# Mutating a nanobody against a SmpA/OmlA domain lipoprotein

Our target was a lipoprotein SmpA/OmlA domain-containing protein from an unclassified Candidatus Omnitrophota bacterium.

Target sequence, possibly one domain of the protein: MIPLRRKCLLVAAAALFLSGCAKLQHLDQLLTLKDLSEEQERLHQHVKKQDDRFKALLGAVEDKTIGRYADERKILKNFGEPVYREEMAQGNQKFNRWTYRYTTRFFDSPKVYLYLDSSGHLLRWELIGGEHGTIQ

Starting nanobody, numbered sequentially like the target: QVQLVESGGGLVQAGGSLRLSCAASGYTSSIYWMGWYRQAPGKERELVAGINAGDGSTYYADSVKGRFTISRDNAKNTVYLQMNSLKPEDTAVYYCAATPKRGVVPSYWGQGTQVTVSS

Folding the sequences together gives this model.
């Protein structure tokens, strides 16, 4: 016959073990939430960086200094990747249109087109923004 | 509807200077951009320098920065390319080109002028 004290000890040990498992599961949930929060912060910083770069491009177009960045390498270095690229043609000559805008669009948000030849030289640019749209 | 006439090409010693001129006539108010391309034998035509007709913004190829200067006389509808410190590698046919306000790439071309830089 097993003494009652030994049966109580086994139950108590199992209860402590189950309590430890619950704490480990809760910690795993907290680590998952921390990872999601860090990913959201990294995404927010990426969006902010891209929007700040577009503000710089918009400023260069508006103050007429965009010609200082007249090649693909300088454009990418100073303003980052465009949100969209499209190959276009005029007669038998091909060129590329790069679209820059804020990451989150809003009503009448400004947009800049940059036009580059096949060698990456800036040929032309346009500022489009609802009530303030300009072609240059 | 726009005619471009180049002048000022020739033979020059290395280290010398030349000034190219491109006179535009016709519907010159339709011009957005004017510039210079060059083509050496066996090479593709390359953009050398350009100027925006509206805001006066300029472009230079890396190979000519600090040596070449583009300028425009709006009263004469003429674009100039001042070429200093010329090198044998600058030897080419130089073409004036213009882009209309509704275009992206040049639609008007001059006949070309030969620049030869001897050692």
């Amino acid at each position: 016959m097993i003494p009652l004290r030994r049966k109580c000890l086994l139950v108590a040990a199992a209860a402590l073990f189950l309590s430890g498992c619950a704490k480990l599961q809760h910690l795993d949930q907290l680590l998952t939430l921390k990872d999601l929060s860090e990913e959201q912060e990294r995404l927010h910083q990426h969006v902010k960086k891209q929007d700040d770069r577009f503000k710089a491009l918009l400023g260069a177009v508006e103050d007429k200094t965009i010609g200082r960045y007249a090649d693909e390498r300088k454009i990418l270095k100073n303003f980052g990747e465009p949100v969209y690229r499209e190959e276009m043609a005029q007669g038998n000559q091909k060129f590329n249109r790069w679209t820059y805008r804020y990451t989150t669009r809003f009503f009448d948000s400004p947009k800049v087109y940059l036009y580059l030849d096949s060698s990456g030289h800036l040929l032309r640019w346009e500022l489009i923004g609802g009530e303030h749209g300009t072609i240059q | 509807q726009v005619q471009l006439v180049e002048s000022g090409g020739g033979l020059v010693q290395a280290g010398g200077s030349l000034r190219l001129s491109c006179a535009a006539s016709g519907y010159t108010s339709s011009i957005y951009w004017m510039g210079w391309y060059r083509q050496a034998p066996g090479k593709e035509r390359e953009l050398v320098a350009g100027i925006n007709a509206g805001d006066g913004s300029t472009y230079y190829a890396d190979s000519v920065k600090g040596r070449f200067t583009i300028s425009r006389d709006n009263a004469k509808n003429t674009v100039y390319l001042q070429m200093n410190s010329l090198k044998p590698e600058d030897t080419a046919v130089y073409y004036c080109a213009a882009t209309p306000k509704r275009g992206v790439v040049p639609s008007y071309w001059g006949q070309g002028t030969q620049v030869t830089v001897s050692s």

Every structure and binding outcome here came from computation, and none was measured.

## Trial 1: p.Tyr32Lys

We begin with p.Tyr32Lys, for which the predicted affinity was compromised. Tyr32, in the binder's CDR1, had rested against the target's Arg124 and Gln136. With lysine there, the binder could not be placed reliably. Losing a broad ring while bringing a positive charge near an arginine may have been the trouble, though we could not tell which mattered. The starting sequence remained our working design.

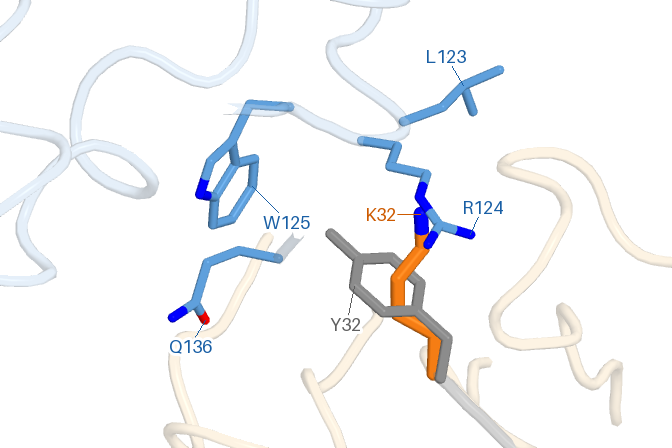
Here p.Tyr32Lys is overlaid on the earlier pose near target Arg124 and Gln136, with the old side chain gray, the new one orange and target residues blue. Here and below, any dashes link polar atoms that lie close in one sampled model; the description keeps to bonds found in a majority of the models.

## Trial 2: p.Asp55Met

With p.Asp55Met in place, the target was predicted to be engaged less well than by the working design. Asp55, in CDR2, had lain against Lys64 in a target loop, and the variant gave no dependable pose. A carboxylate plausibly suited that lysine better than a greasy methionine did, although no salt bridge had been seen. We kept the aspartate.

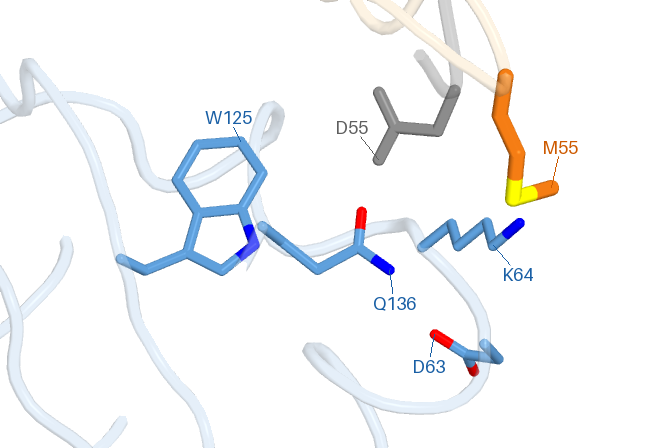
The p.Asp55Met variant is superimposed on the earlier pose beside target Asp63 and Lys64.

## Trial 3: p.Thr99Ile

There was reason from the modelling to expect that p.Thr99Ile made binding stronger. Thr99, in CDR3, had made no lasting contact, whereas isoleucine reached Leu123 on a target strand. The binder's Trp33 now met that leucine too, and its Asp62 gained a salt bridge to Lys74 on a target helix.

Notice the chemistry: isoleucine kept threonine's branched shape but exchanged the hydroxyl for more hydrocarbon, which probably helped bury Leu123. This became the working design.

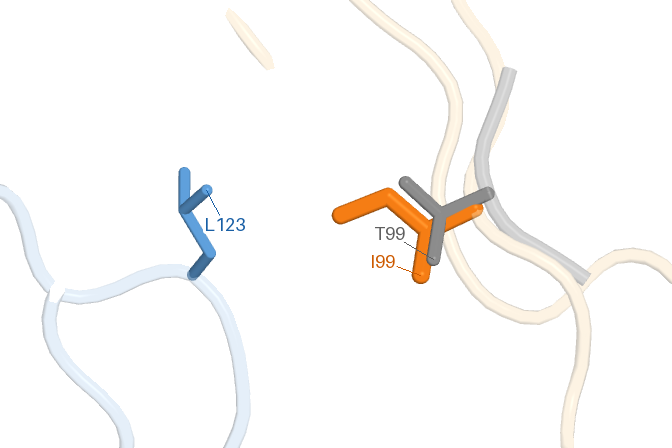
The p.Thr99Ile mutation is shown with target Leu123.

## Trial 4: p.Tyr32Val + p.Gly103Asn

The computed binding call for p.Tyr32Val + p.Gly103Asn was essentially no change. Valine still touched the target's Arg124, as tyrosine had. In CDR3, Asn103 kept glycine's backbone hydrogen bond to Arg124 and added contact with the target's Gln90.

Elsewhere in that loop, Ile99 reached Arg124 and Arg102 gained a backbone bond to Gln90. But Pro100 lost its backbone bond to Arg124, and Val105 lost both its bond and its packing with Gln90. The contacts seemed to have been reshuffled without net profit, and neither mutation was carried forward.

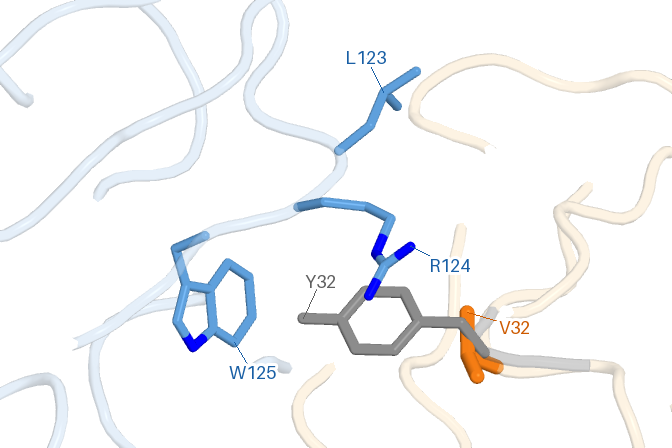
From this pair, p.Tyr32Val is shown by target Leu123, Arg124 and Trp125.

## Trial 5: p.Asn52Asp + p.Gly103Pro

The pair p.Asn52Asp + p.Gly103Pro likely made a looser binder than the working design, according to the prediction. Asn52, in CDR2, had only grazed the target's Trp125, while Gly103 had bonded to Arg124 through its backbone. No trustworthy pose emerged.

Aspartate put a charge beside an aromatic ring, and proline restricted the backbone and removed its amide hydrogen. Either could have been responsible, and we kept neither.

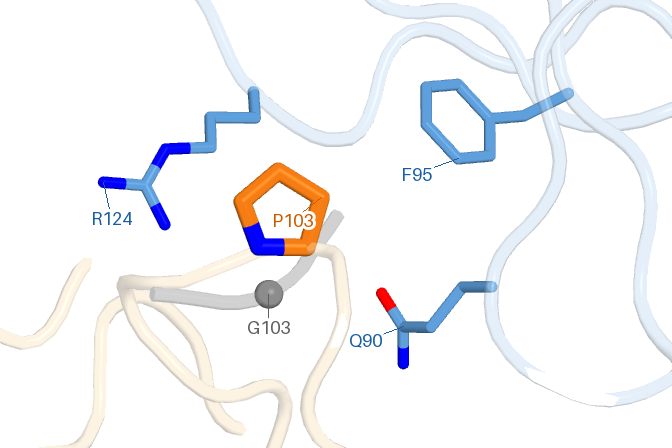
The p.Gly103Pro mutation is overlaid on the earlier pose among target Gln90, Phe95 and Arg124.

## Trial 6: p.Arg102Ala

For p.Arg102Ala, the predicted affinity was practically unaltered. This CDR3 arginine had only brushed the target's Arg124, and alanine did the same. So the long, charged side chain apparently contributed little, even though it sat in the middle of a binding loop. The working design stayed as it was.

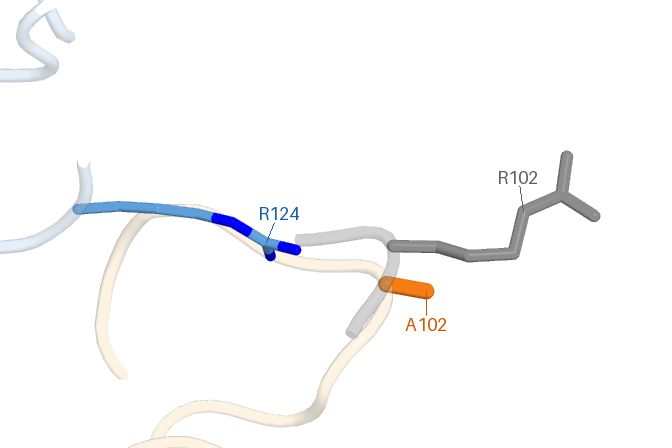
The p.Arg102Ala mutation appears next to target Arg124.

## Trial 7: p.Tyr59Lys + p.Gly103Leu

With p.Tyr59Lys + p.Gly103Leu in place, the target was predicted to be engaged far worse than by the working design. Tyr59, in CDR2, had covered Ala70 in a target loop, and Gly103 had made its backbone bond to Arg124. The variant's position on the target was uncertain.

Lysine may have been a poor substitute for a flat ring, or leucine too bulky and nonpolar between the target's Gln90 and Arg124. We could not separate the two, and both were dropped.

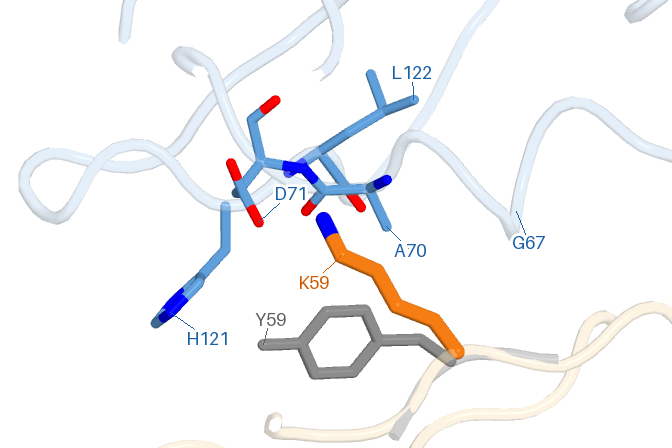
The p.Tyr59Lys mutation is laid over the earlier pose near target Ala70, Asp71 and His121.

## Trial 8: p.Gly103Glu

The modelling gave reason to expect that p.Gly103Glu made binding neither appreciably stronger nor weaker. Glutamate preserved the backbone bond to the target's Arg124, and it also leaned against Gln90 and hydrogen-bonded to it. Farther off, the binder's Tyr59 gained a hydrogen bond to the target's His121, while its Asp62 came close to the similarly charged Asp71.

Why did the extra bonds bring no benefit? Perhaps that repulsion offset them, or perhaps they merely replaced bonds to water. Glycine stayed.

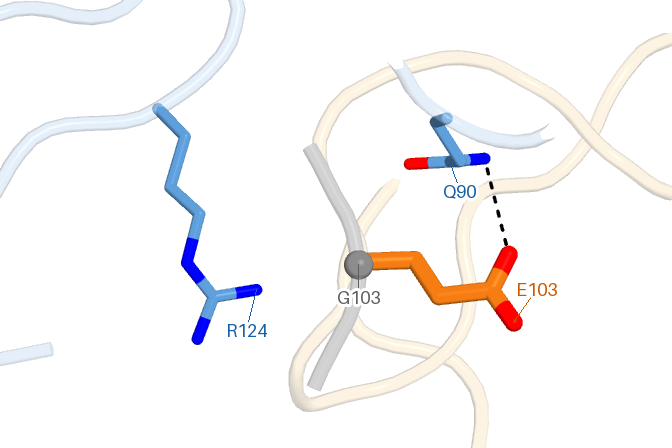
The p.Gly103Glu mutation is drawn with target Gln90 and Arg124.

## Trial 9: p.Gly103Gln

The computed binding call for p.Gly103Gln was a loss. Where glycine had made its backbone bond to the target's Arg124, glutamine left us without a reliable pose to inspect. Length alone could not explain this, since glutamate had been tolerated. Nor could a neutral amide, since asparagine had been tolerated alongside Val32. The contacts gave no answer, and we kept glycine.

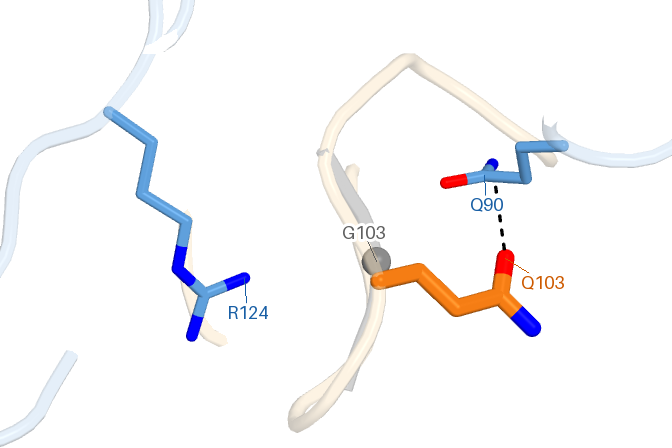
The p.Gly103Gln mutation is shown near target Gln90 and Arg124.

## Trial 10: p.Pro106Ile

By prediction, p.Pro106Ile likely made a much looser binder than the working design. Pro106, in CDR3, had formed a backbone hydrogen bond with Gln93 on a target strand, and the isoleucine variant found no convincing placement. Isoleucine could in principle have made the same bond, so I would suspect that the proline ring was holding the loop in shape. Proline was retained.

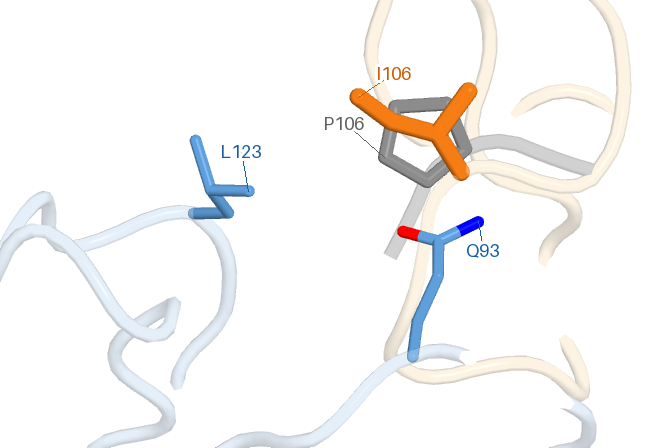
The p.Pro106Ile mutation appears with target Gln93 and Leu123.

## Trial 11: p.Gly103Asp

The predicted affinity for p.Gly103Asp was more or less unaltered. Aspartate kept the backbone bond to the target's Arg124 and added contact with Gln90, while the binder's Pro100 lost its backbone bond to Arg124. As with glutamate, an acid near that arginine produced neither a salt bridge nor an advantage. We left the working design alone.

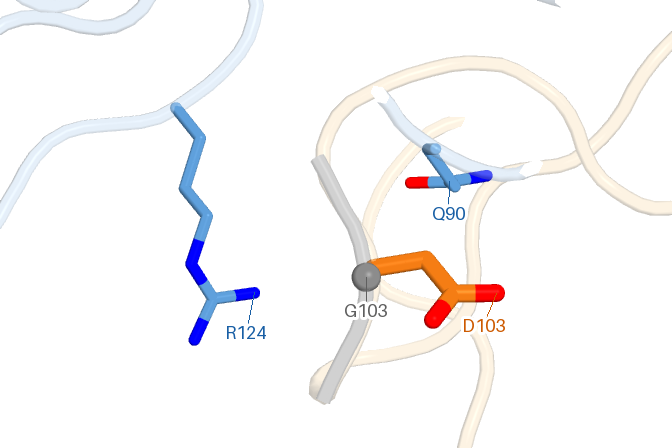
The p.Gly103Asp mutation is displayed beside target Gln90 and Arg124.

## Trial 12: p.Tyr59Ser + p.Val104Thr

With p.Tyr59Ser + p.Val104Thr in place, the target was expected to be engaged much less well than by the working design. Tyr59 had covered the target's Ala70. Val104, in CDR3, had nestled against the target's Phe95 and Tyr115 while its backbone bonded to Gln90. The variant could not be positioned with any assurance.

Serine removed a ring, and threonine brought a hydroxyl to an aromatic patch, so both plausibly weakened nonpolar contact. Tyr59 had now been replaced in two unfavorable pairs, but never alone. Neither mutation was kept.

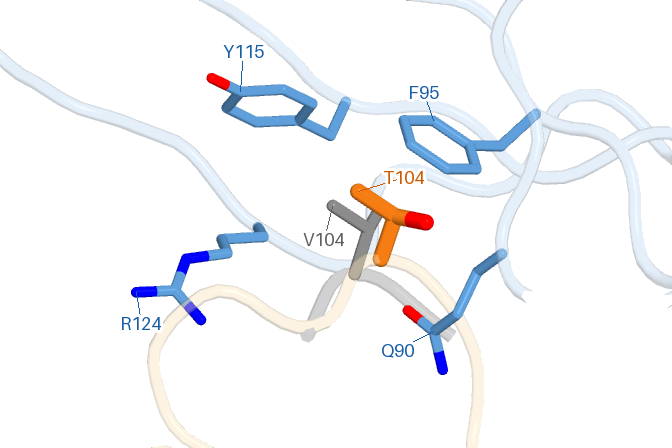
The p.Val104Thr mutation is superimposed on the earlier pose among target Gln90, Phe95 and Tyr115.

## Trial 13: p.Asn52Leu + p.Val105Leu

There was reason from the computation to expect that p.Asn52Leu + p.Val105Leu made binding stronger. Where Asn52 had hardly reached the target's Trp125, leucine settled against it. In CDR3, Leu105 kept valine's backbone bond to Gln90 and its contacts with Gln90, Gln93 and Phe95, and extended to the target's Asp117. Meanwhile, the binder's Trp33 lost touch with Leu123, and Pro106 lost its bond to Gln93.

Both leucines offered more hydrocarbon beside an aromatic residue, which may explain the gain, but we could not credit either individually. Both joined Ile99 in the working design.

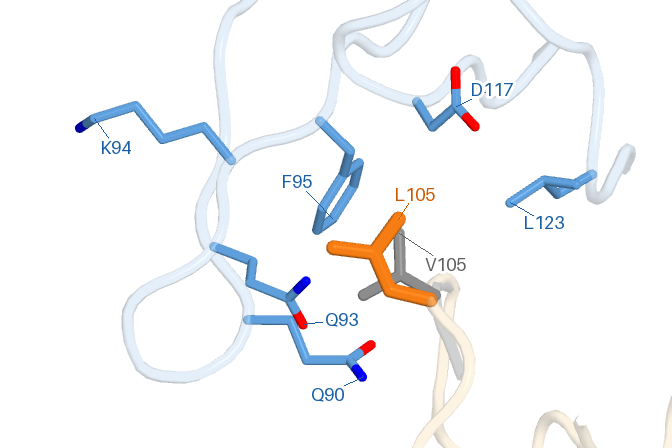
From this pair, p.Val105Leu is shown with target Gln90, Gln93, Phe95 and Asp117.

## Trial 14: p.Tyr32Arg

The computed binding call for p.Tyr32Arg was a large gain. In the working design, tyrosine had touched only the target's Arg124. Arginine kept that contact, reached Gln136 and hydrogen-bonded to the backbone of Leu123. The binder's Trp33 returned to Leu123, although Asp62 lost a salt bridge to the target's Arg73.

Notice that this placed two positive charges close together. Arginine's flat guanidinium can stack against another arginine and donate hydrogen bonds in several directions, which may have outweighed the repulsion. Lysine lacks that geometry, which could explain its poorer showing, though it was tried in an earlier background. Arg32 entered the working design.

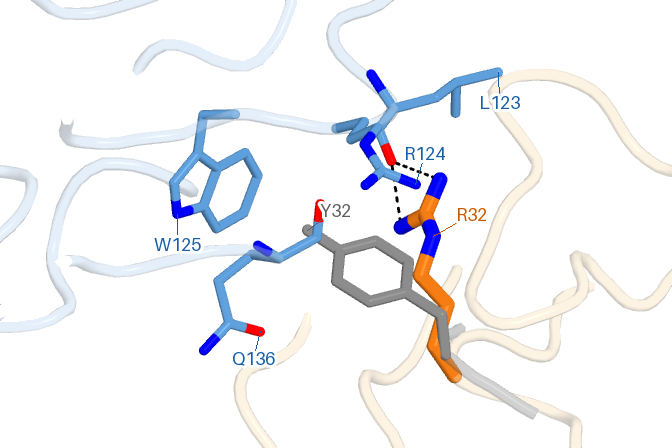
The p.Tyr32Arg mutation is drawn with target Leu123, Arg124, Trp125 and Gln136.

## Trial 15: p.Arg102Ala

Tried again in this background, p.Arg102Ala likely made the binder neither tighter nor looser, as modelled. Both arginine and alanine merely skimmed the target's Arg124, which reinforced the impression that this side chain was dispensable. With nothing gained, Arg102 stayed.

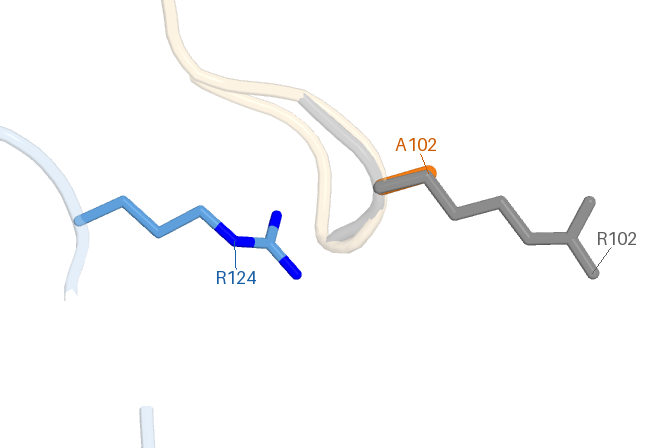
The p.Arg102Ala mutation is shown alongside target Arg124.

## Trial 16: p.Leu105Tyr

For p.Leu105Tyr, the predicted affinity was severely compromised. Leucine had fitted among the target's Gln90, Gln93, Phe95 and Asp117, with its backbone bonded to Gln90. Tyrosine yielded no credible pose. A site that accepted valine and leucine probably lacked room for a long, rigid ring, so we kept leucine.

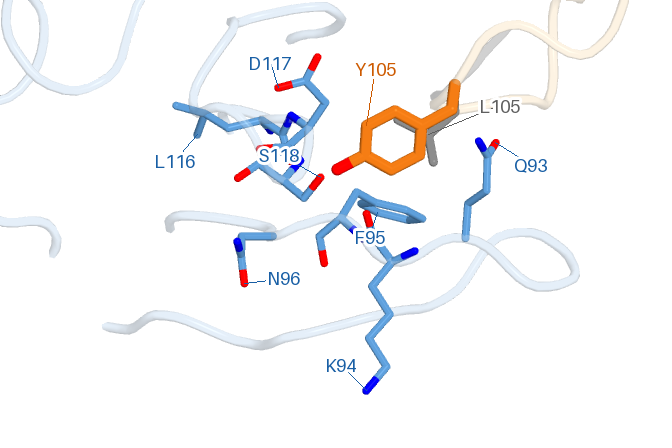
The p.Leu105Tyr variant is overlaid on the earlier pose near target Gln93, Phe95 and Asp117.

## The resulting design: p.Tyr32Arg + p.Asn52Leu + p.Thr99Ile + p.Val105Leu

The best design came from trial 14. It was predicted to bind far better than the starting nanobody, with moderate confidence in the modelled interface.

Its sequence was: QVQLVESGGGLVQAGGSLRLSCAASGYTSSIRWMGWYRQAPGKERELVAGILAGDGSTYYADSVKGRFTISRDNAKNTVYLQMNSLKPEDTAVYYCAAIPKRGVLPSYWGQGTQVTVSS

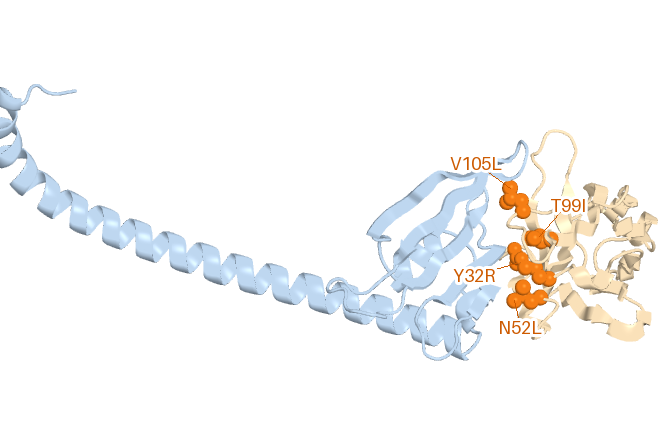
The whole final complex has the target in pale blue, the binder in pale orange and the side chains that differ from the start as orange spheres.

## What the predictions favored

So what did this target want? The predictions favored nonpolar cover for its strands. The binder's Ile99 and Trp33 met Leu123, Leu52 met Trp125, Val104 met Phe95 and Tyr115, and Leu105 met Phe95 and its neighbors. The two leucines, remember, were supported only as a pair.

They also favored arginine at binder position 32, where it could reach the backbone of the target's Leu123. CDR3 supplied backbone hydrogen bonds, from Lys101 and Gly103 to Arg124 and from Val104 and Leu105 to Gln90, with Pro106 perhaps shaping the loop. Nothing tried at 103 beat glycine, and position 102 could spare its long side chain. At the target's loops, the predictions supported keeping the binder's Asp55 by Lys64 and, less certainly, Tyr59 over Ala70.

They argued against lysine at 32, methionine at 55, glutamine at 103, isoleucine at 106 and tyrosine at 105. Aspartate at 52, lysine or serine at 59, proline or leucine at 103 and threonine at 104 were also suspect, though each appeared only in a pair. Overall, they favored modest aliphatic side chains against the target's hydrophobic residues, with CDR3's backbone left free to bond to Gln90 and Arg124.